Side-chain edits in a nanobody against a thioredoxin domain-containing protein

The target is a thioredoxin domain-containing protein from Hymenolepididae, or possibly one domain of it: MSVMLLRKVISLASRVPASAPQNAISFSVANFAKRTGIVHVQNYKEFKEICIDNEAPVIADFFASWCKPCAELSRRFDFLMEKYEDKVCLAKVDIDKVDEIISEYEILATPTVIAIKNGKEVSRFTGLKESEVIEKFIKEHTN

The starting nanobody, numbered sequentially like the target and not by an antibody scheme, is: DVQLVESGGGLVQPGGSLRLSCAASESISSFIAMAWYRQGPGEQRELVAVIYRGGSTKYADSVKGRFTISRDNAKNMVYLLMSNLRPEDTAVYYCNRGADGPWGQGTQVTVSS

The predicted pose of the binder on its target:
Amino acid sequence: MSVMLLRKVISLASRVPASAPQNAISFSVANFAKRTGIVHVQNYKEFKEICIDNEAPVIADFFASWCKPCAELSRRFDFLMEKYEDKVCLAKVDIDKVDEIISEYEILATPTVIAIKNGKEVSRFTGLKESEVIEKFIKEHTN
Amino acid sequence: DVQLVESGGGLVQPGGSLRLSCAASESISSFIAMAWYRQGPGEQRELVAVIYRGGSTKYADSVKGRFTISRDNAKNMVYLLMSNLRPEDTAVYYCNRGADGPWGQGTQVTVSS
């Protein structure tokens, strides 16, 4: 089993996984550089990898666990993403776990949803929206 | 719903100082941001200063270096210390958790010689 460059780039403290074959299936860096579908961001390092360094378009849903409308928005996104999961990344970002992004993206309220392309914000909305509005936002940012 | 009540406005001469207060009806310690806005005569409401939960602040260019936002979580208070006031700072000042209402009555600041 070889150690993949990706492990080093990700800067994992973990060593080689407890069982690790050969080329294993070797994945190119490009495979990890383009992530789509629903992803839960656990910390700022993952935020950079998933939302900033991602070659795919990103929709970042900034939420908090105490935010009631955030839960409903998340359910609407989950349903709508069935059509778009191979084209766009929906990154679910808990602001209590990734506190640094609050001032960085000037987040005043939750939920706030930001479209990111090539590491840069291109659009946003705040608050719960009807599913039709959410889907229009997804479609506008899936290329 | 949190109730936010502004106070501390008044009439002051150019170059003077005022400290505005915003009293919250519930704990503000978990609020992700608190902000001061102002609306001058015939103007749209504009963001003046923000304090984020982590302590970072941001100011409109027109007030940088003259205004200071702060908060006291134990007292559920947010403050705006305004120094070196100018006639252009004349406005009703509001505090809020977000960009949209509901808005309180605000507190009038008038800077005039």

All structures and binding outcomes described here are computational predictions, and none comes from an experiment.

The first variant carries I32P in CDR1, where the binder's Ile32 lies against the target's Trp66, Ile95, Ile102, Ile107, Leu108 and Ala109. Predicted affinity rises, and the edit is kept. Pro32 gives up Ile107 and Leu108 but holds the rest of this hydrophobic patch, while the binder's Phe31 gains contact with Trp66. The proline ring may stiffen the loop in a shape that suits the surface.

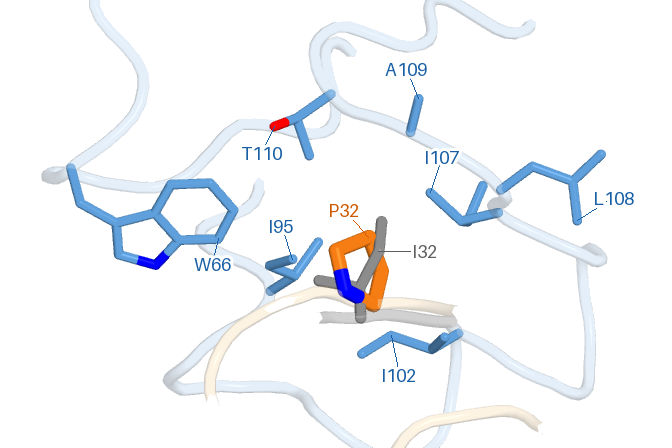
I32P near target Trp66, Ile95, Ile102 and Ile107 to Thr110, with the old side chain gray, the new one orange and target residues blue. These views use one predicted model apiece and draw its polar contacts as dashes; the description keeps to bonds found in a majority of the models.

R53A replaces a CDR2 arginine that forms salt bridges with the target's Asp96 and Asp99 and a hydrogen bond to the backbone of Ile95. The variant ranks far lower than the best design so far, and no reliable binding arrangement emerges. Alanine has neither the reach nor the charge to pair with these aspartates, so the arginine is probably an anchor.

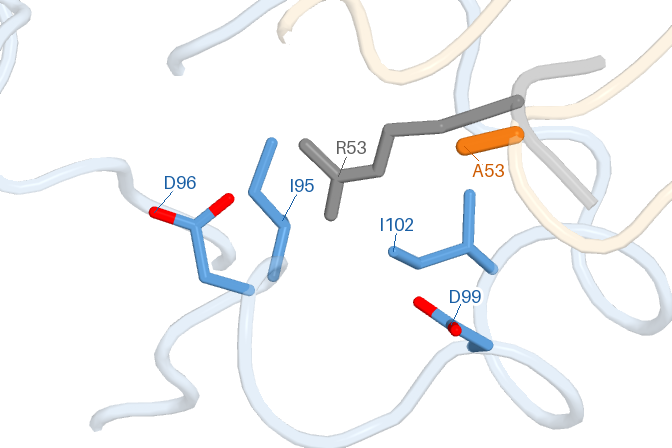
R53A with target Ile95, Asp96, Asp99 and Ile102.

F31Y adds a hydroxyl to the CDR1 ring that rests on the target's Trp66. Predicted affinity is essentially unchanged, and Phe31 stays. The tyrosine only grazes Trp66, which suggests that close packing here is not critical.

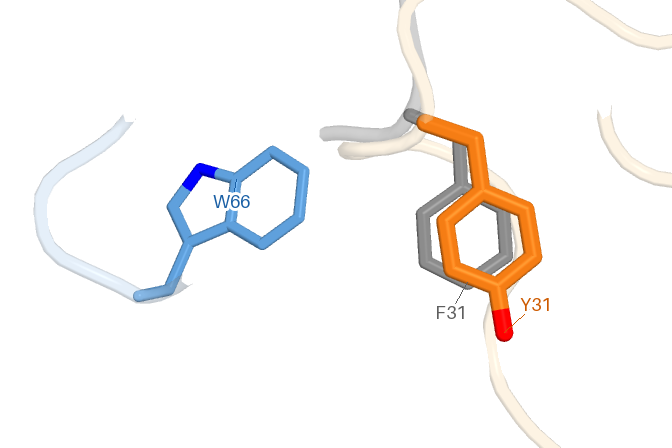
F31Y beside target Trp66.

The next variant combines Y52L in CDR2 with D100E in CDR3. The binder's Tyr52 covers the target's Ile102, Ser103, Glu106 and Leu108, whereas its Asp100 makes no lasting contact. The pair is predicted to impair binding severely, and the complex cannot be modelled with confidence. Loss of the broad aromatic ring is the likelier cause, although the edits are not tested separately.

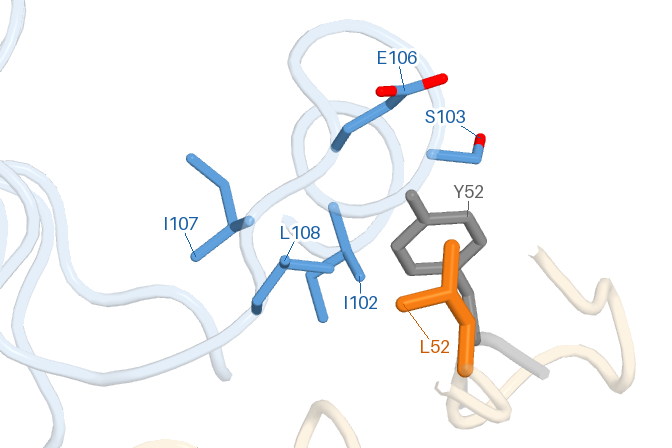
Y52L with target Ile102, Ser103, Glu106, Ile107 and Leu108.

P32W and K58N alter the proline on the target's Trp66, Ile95, Ile102 and Ala109, and a CDR2 lysine that forms a salt bridge with the target's Glu106. The modelled interaction gets much weaker. Trp32 reaches further, to Ile107, Leu108 and Thr110, and Asn58 hydrogen-bonds to Glu106. New contacts appear elsewhere too, but the binder's Phe31 leaves Trp66 and its Ala33 leaves Leu108. Crowding by tryptophan, the lost charge pair or both could be responsible.

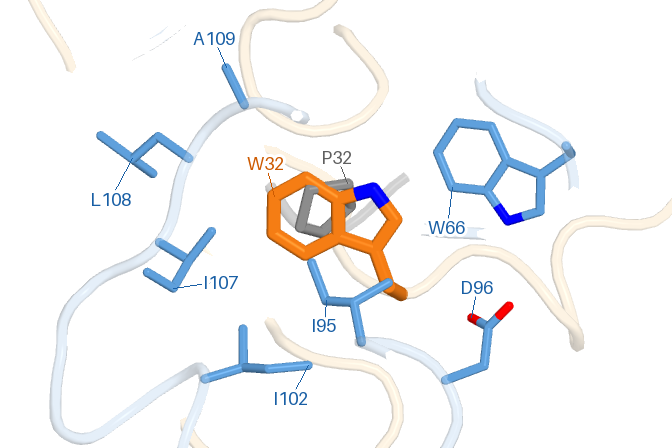
P32W with target Trp66, Ile95, Asp96, Ile102, Ile107, Leu108 and Ala109.

G98I puts a branched side chain on a CDR3 glycine that just brushes the target's Leu108. This variant is predicted to bind more weakly. Ile98 meets Leu108 and its backbone hydrogen-bonds to the target's Thr110, but the nanobody shifts, and its Phe31 and Pro32 both lose Trp66. The local gains seem to come at the expense of the CDR1 fit.

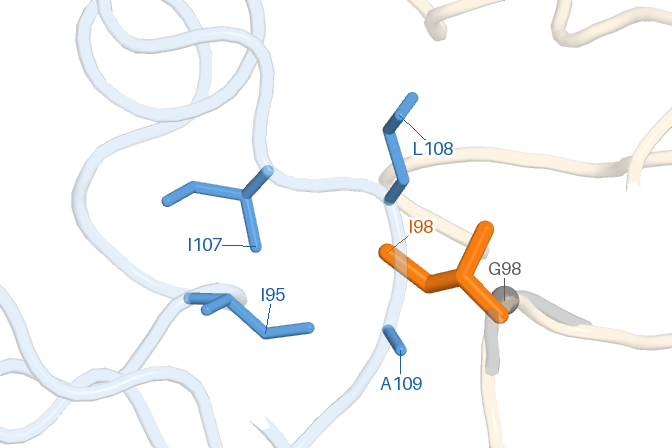
G98I with target Ile95, Ile107, Leu108 and Ala109, the old binder superimposed on the new pose.

G98F places an aromatic ring at the same glycine, on the fringe of the target's Leu108. Predicted affinity falls sharply, and the model yields no dependable placement of the binder. There is probably too little room for so large a group.

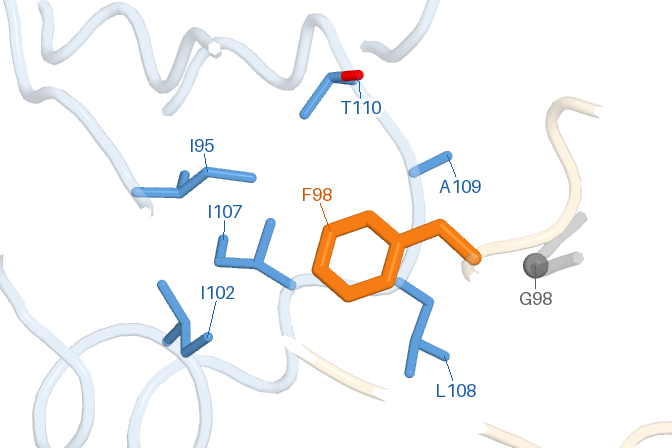
G98F with target Ile95, Ile102 and Ile107 to Thr110.

S30D and F31Y together change neighboring CDR1 residues that both touch the target's Trp66. The variant ranks about level with the best design so far and is not adopted. Asp30 keeps the contact, and Tyr31 again makes only a glancing one. As F31Y alone is neutral, position 30 appears to tolerate a negative charge without profiting from it.

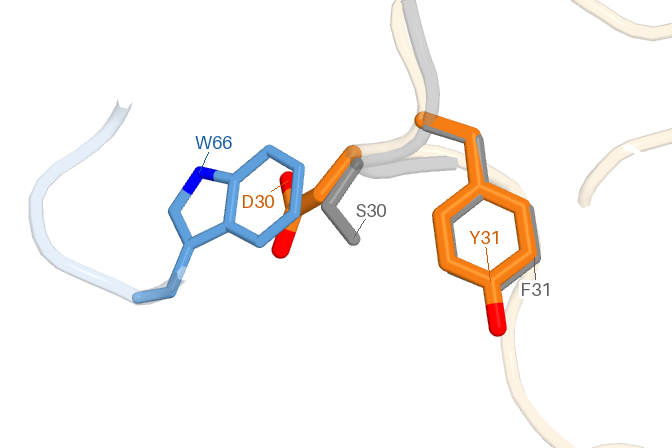
S30D and F31Y beside target Trp66, the old binder superimposed on the new pose.

G54N gives a side chain to a CDR2 glycine in marginal contact with the target's Asp99. The edit is predicted to improve binding and joins I32P in the best design so far. Asn54 forms a hydrogen bond with the target's Ser103. A short amide is a natural partner for this helix hydroxyl, and the added bond plausibly explains the gain.

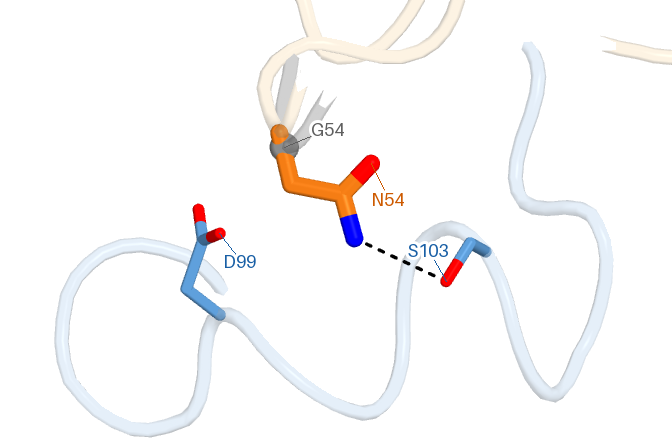
G54N with target Asp99 and Ser103.

S30I is next paired with Y52W. The binder's Ser30 touches the target's Trp66, and its Tyr52 lies across Ile102, Ser103, Glu106 and Leu108. The modelled interaction gets stronger, and both edits are carried forward. Ile30 stays on Trp66, while Trp52 retains the tyrosine's contacts and adds a hydrogen bond to the backbone of the target's Ile107. The binder's Arg53 also settles against Ile102. The indole's hydrogen-bond donor and a more hydrophobic partner for Trp66 may each help, but their shares are unknown.

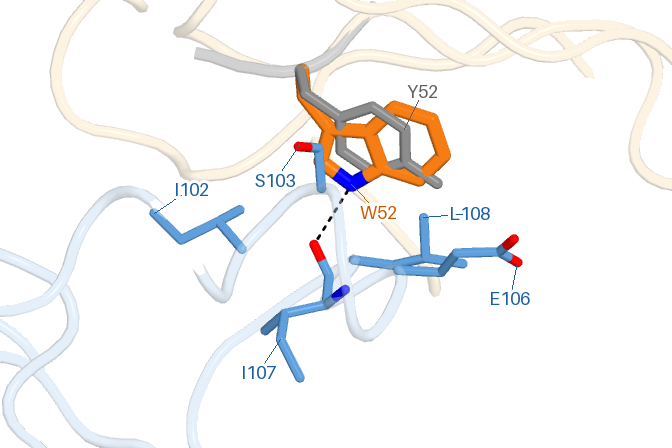
Y52W with target Ile102, Ser103, Glu106, Ile107 and Leu108.

G101Y changes a CDR3 glycine that has no persistent contact with the target. Predicted affinity holds steady, and the edit is set aside. Tyr101 finds no stable partner either, which likely accounts for the lack of effect.

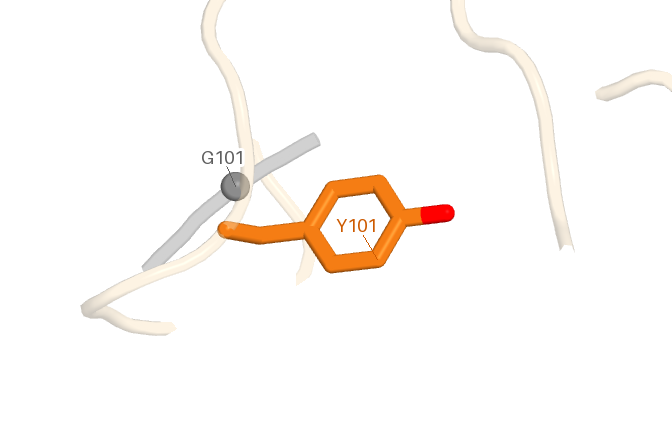
G101Y, with no target residue close enough to be drawn.

G98P returns to the CDR3 glycine at the edge of the target's Leu108. The variant ranks lower, even though Pro98 makes fuller contact with that leucine. The contacts alone do not explain this. Since isoleucine, phenylalanine and proline all fare worse here, the loop may need the small size or backbone freedom of glycine.

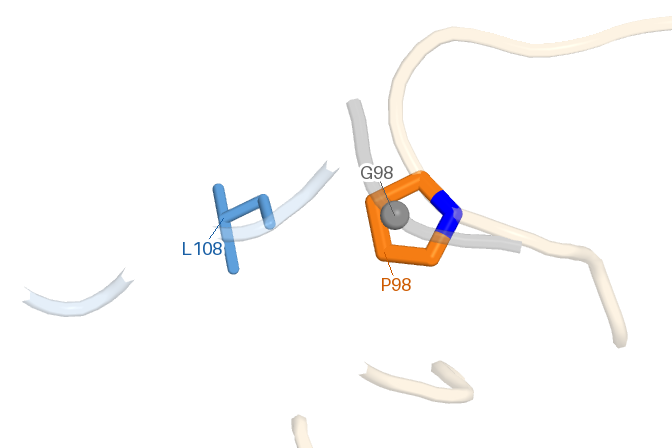
G98P beside target Leu108.

A33G and G101Y are then made together. The binder's Ala33, in CDR1, sits against the target's Leu108, while its Gly101 has no steady partner. This variant is predicted to bind more tightly and becomes the best design so far. Gly33 scarcely reaches Leu108, but Tyr101 now lies on the target's Ala109 and hydrogen-bonds to the backbone of Thr110. The binder's Asp100 also meets Ala109 and hydrogen-bonds to the target's Thr126. Pro32 trades Ala109 for Leu108, and Trp52 loses Leu108. Because G101Y alone is neutral, removing the alanine's methyl may be what lets CDR3 engage, though A33G is not tested by itself.

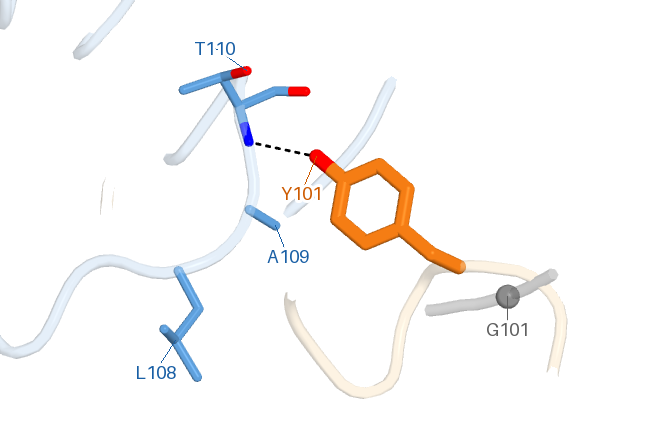
G101Y with target Leu108, Ala109 and Thr110.

N54A and K58Y replace the CDR2 residues that make the hydrogen bond to the target's Ser103 and the salt bridge to its Glu106. Predicted affinity falls steeply. Neither new residue keeps a stable contact, and the binder's Arg53 and Asp100 come away from Ile102 and Ala109, respectively. The loss of both polar links is the likely reason, with the cost of each unresolved.

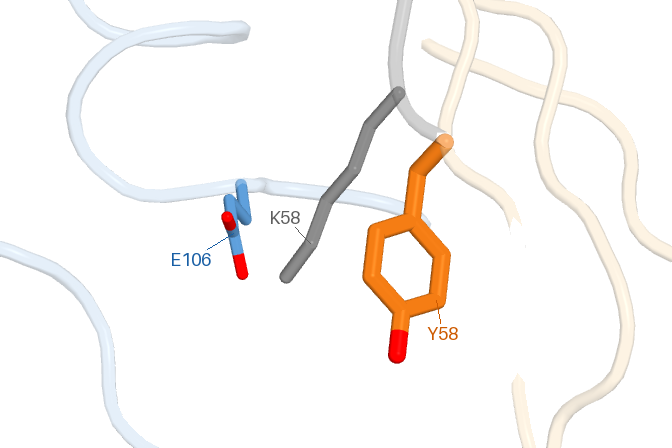
K58Y beside target Glu106.

A35Y in CDR1 comes with S56A in CDR2. The binder's Ala35 only skims the target's Leu108, as its Ser56 does Ser103. The result ranks far below the best design so far. Ala56 remains peripheral, while Tyr35 contacts Leu108 and hydrogen-bonds to its backbone. However, the binder's Pro32 loses Leu108, Arg53 loses Ile102 and Asp100 loses Ala109. The bulky ring may wedge the surfaces apart, although a role for S56A cannot be excluded.

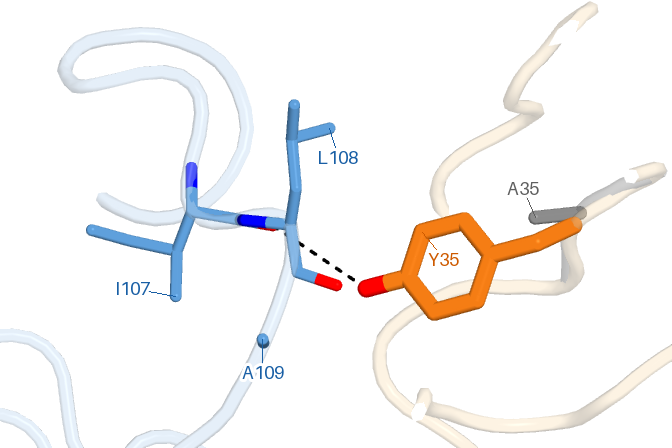
A35Y with target Ile107, Leu108 and Ala109, the old binder superimposed on the new pose.

F31R swaps the CDR1 phenylalanine on the target's Trp66 for a flexible, charged residue. The modelled interaction gets weaker. Arg31 still lies against Trp66, so the contacts give no clear reason. Given that tyrosine is tolerated, the site may prefer an uncharged aromatic ring.

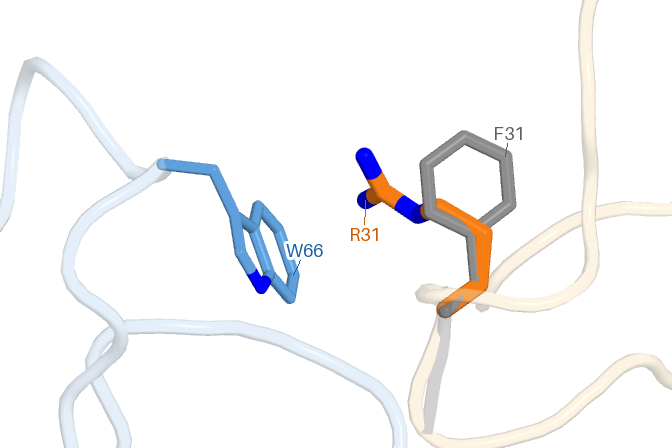
F31R beside target Trp66.

G33L and A35L enlarge small CDR1 residues that both make only faint contact with the target's Leu108. The variant is predicted to bind far more weakly. Neither leucine packs well against the target, the nanobody shifts, and its Ile30, Phe31 and Pro32 all lose Trp66. Despite some new contacts elsewhere, the added bulk probably pushes CDR1 out of place.

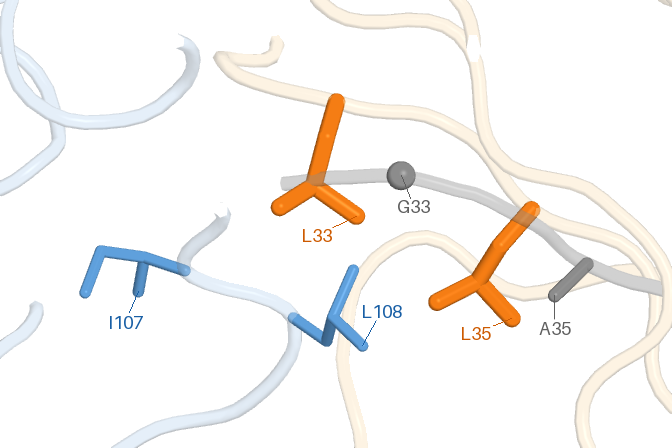
G33L and A35L with target Ile107 and Leu108.

The best design overall carries S30I, I32P, A33G, Y52W, G54N and G101Y. It ranks far higher than the starting nanobody, and its interface is predicted with confidence. Its sequence is: DVQLVESGGGLVQPGGSLRLSCAASESISIFPGMAWYRQGPGEQRELVAVIWRNGSTKYADSVKGRFTISRDNAKNMVYLLMSNLRPEDTAVYYCNRGADYPWGQGTQVTVSS

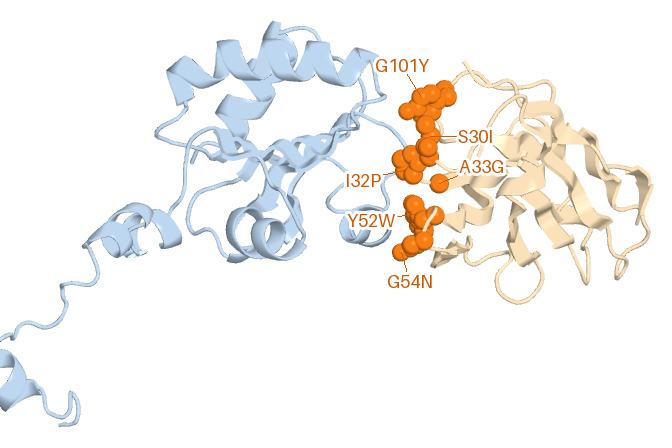
The final complex, with the target pale blue, the binder pale orange and side chains that differ from the start as orange spheres.

Against this target, the predictions favor a close fit to the hydrophobic patch formed by Trp66, Ile95, Ile102, Ile107 and Leu108. On the binder, compact Pro32 covers the patch, Val50 meets Leu108, and Ile30 and an aromatic residue at 31 flank Trp66, with position 30 the apparently more permissive. Position 52 suits a large aromatic residue, and tryptophan there can also bond to the target's Ile107 backbone.

Around the patch, the predictions favor positive charges opposite the target's acidic residues, above all Arg53 for Asp96 and Asp99, and probably Lys58 for Glu106. The binder's Asn54 supplies a polar partner for Ser103. In CDR3, Asp100 and Tyr101 extend the interface to the target's Ala109, Thr110 and Thr126, an arrangement seen once position 33 is glycine.

The predictions disfavor removing the binder's charge pairs, placing arginine at 31 and replacing Gly98. Variants with added bulk at 32, 33 or 35 also rank much lower, although each carries a second edit. Extra contacts near the target's Leu108 bring no predicted benefit when they disturb the rest of the interface, especially the hold on Trp66.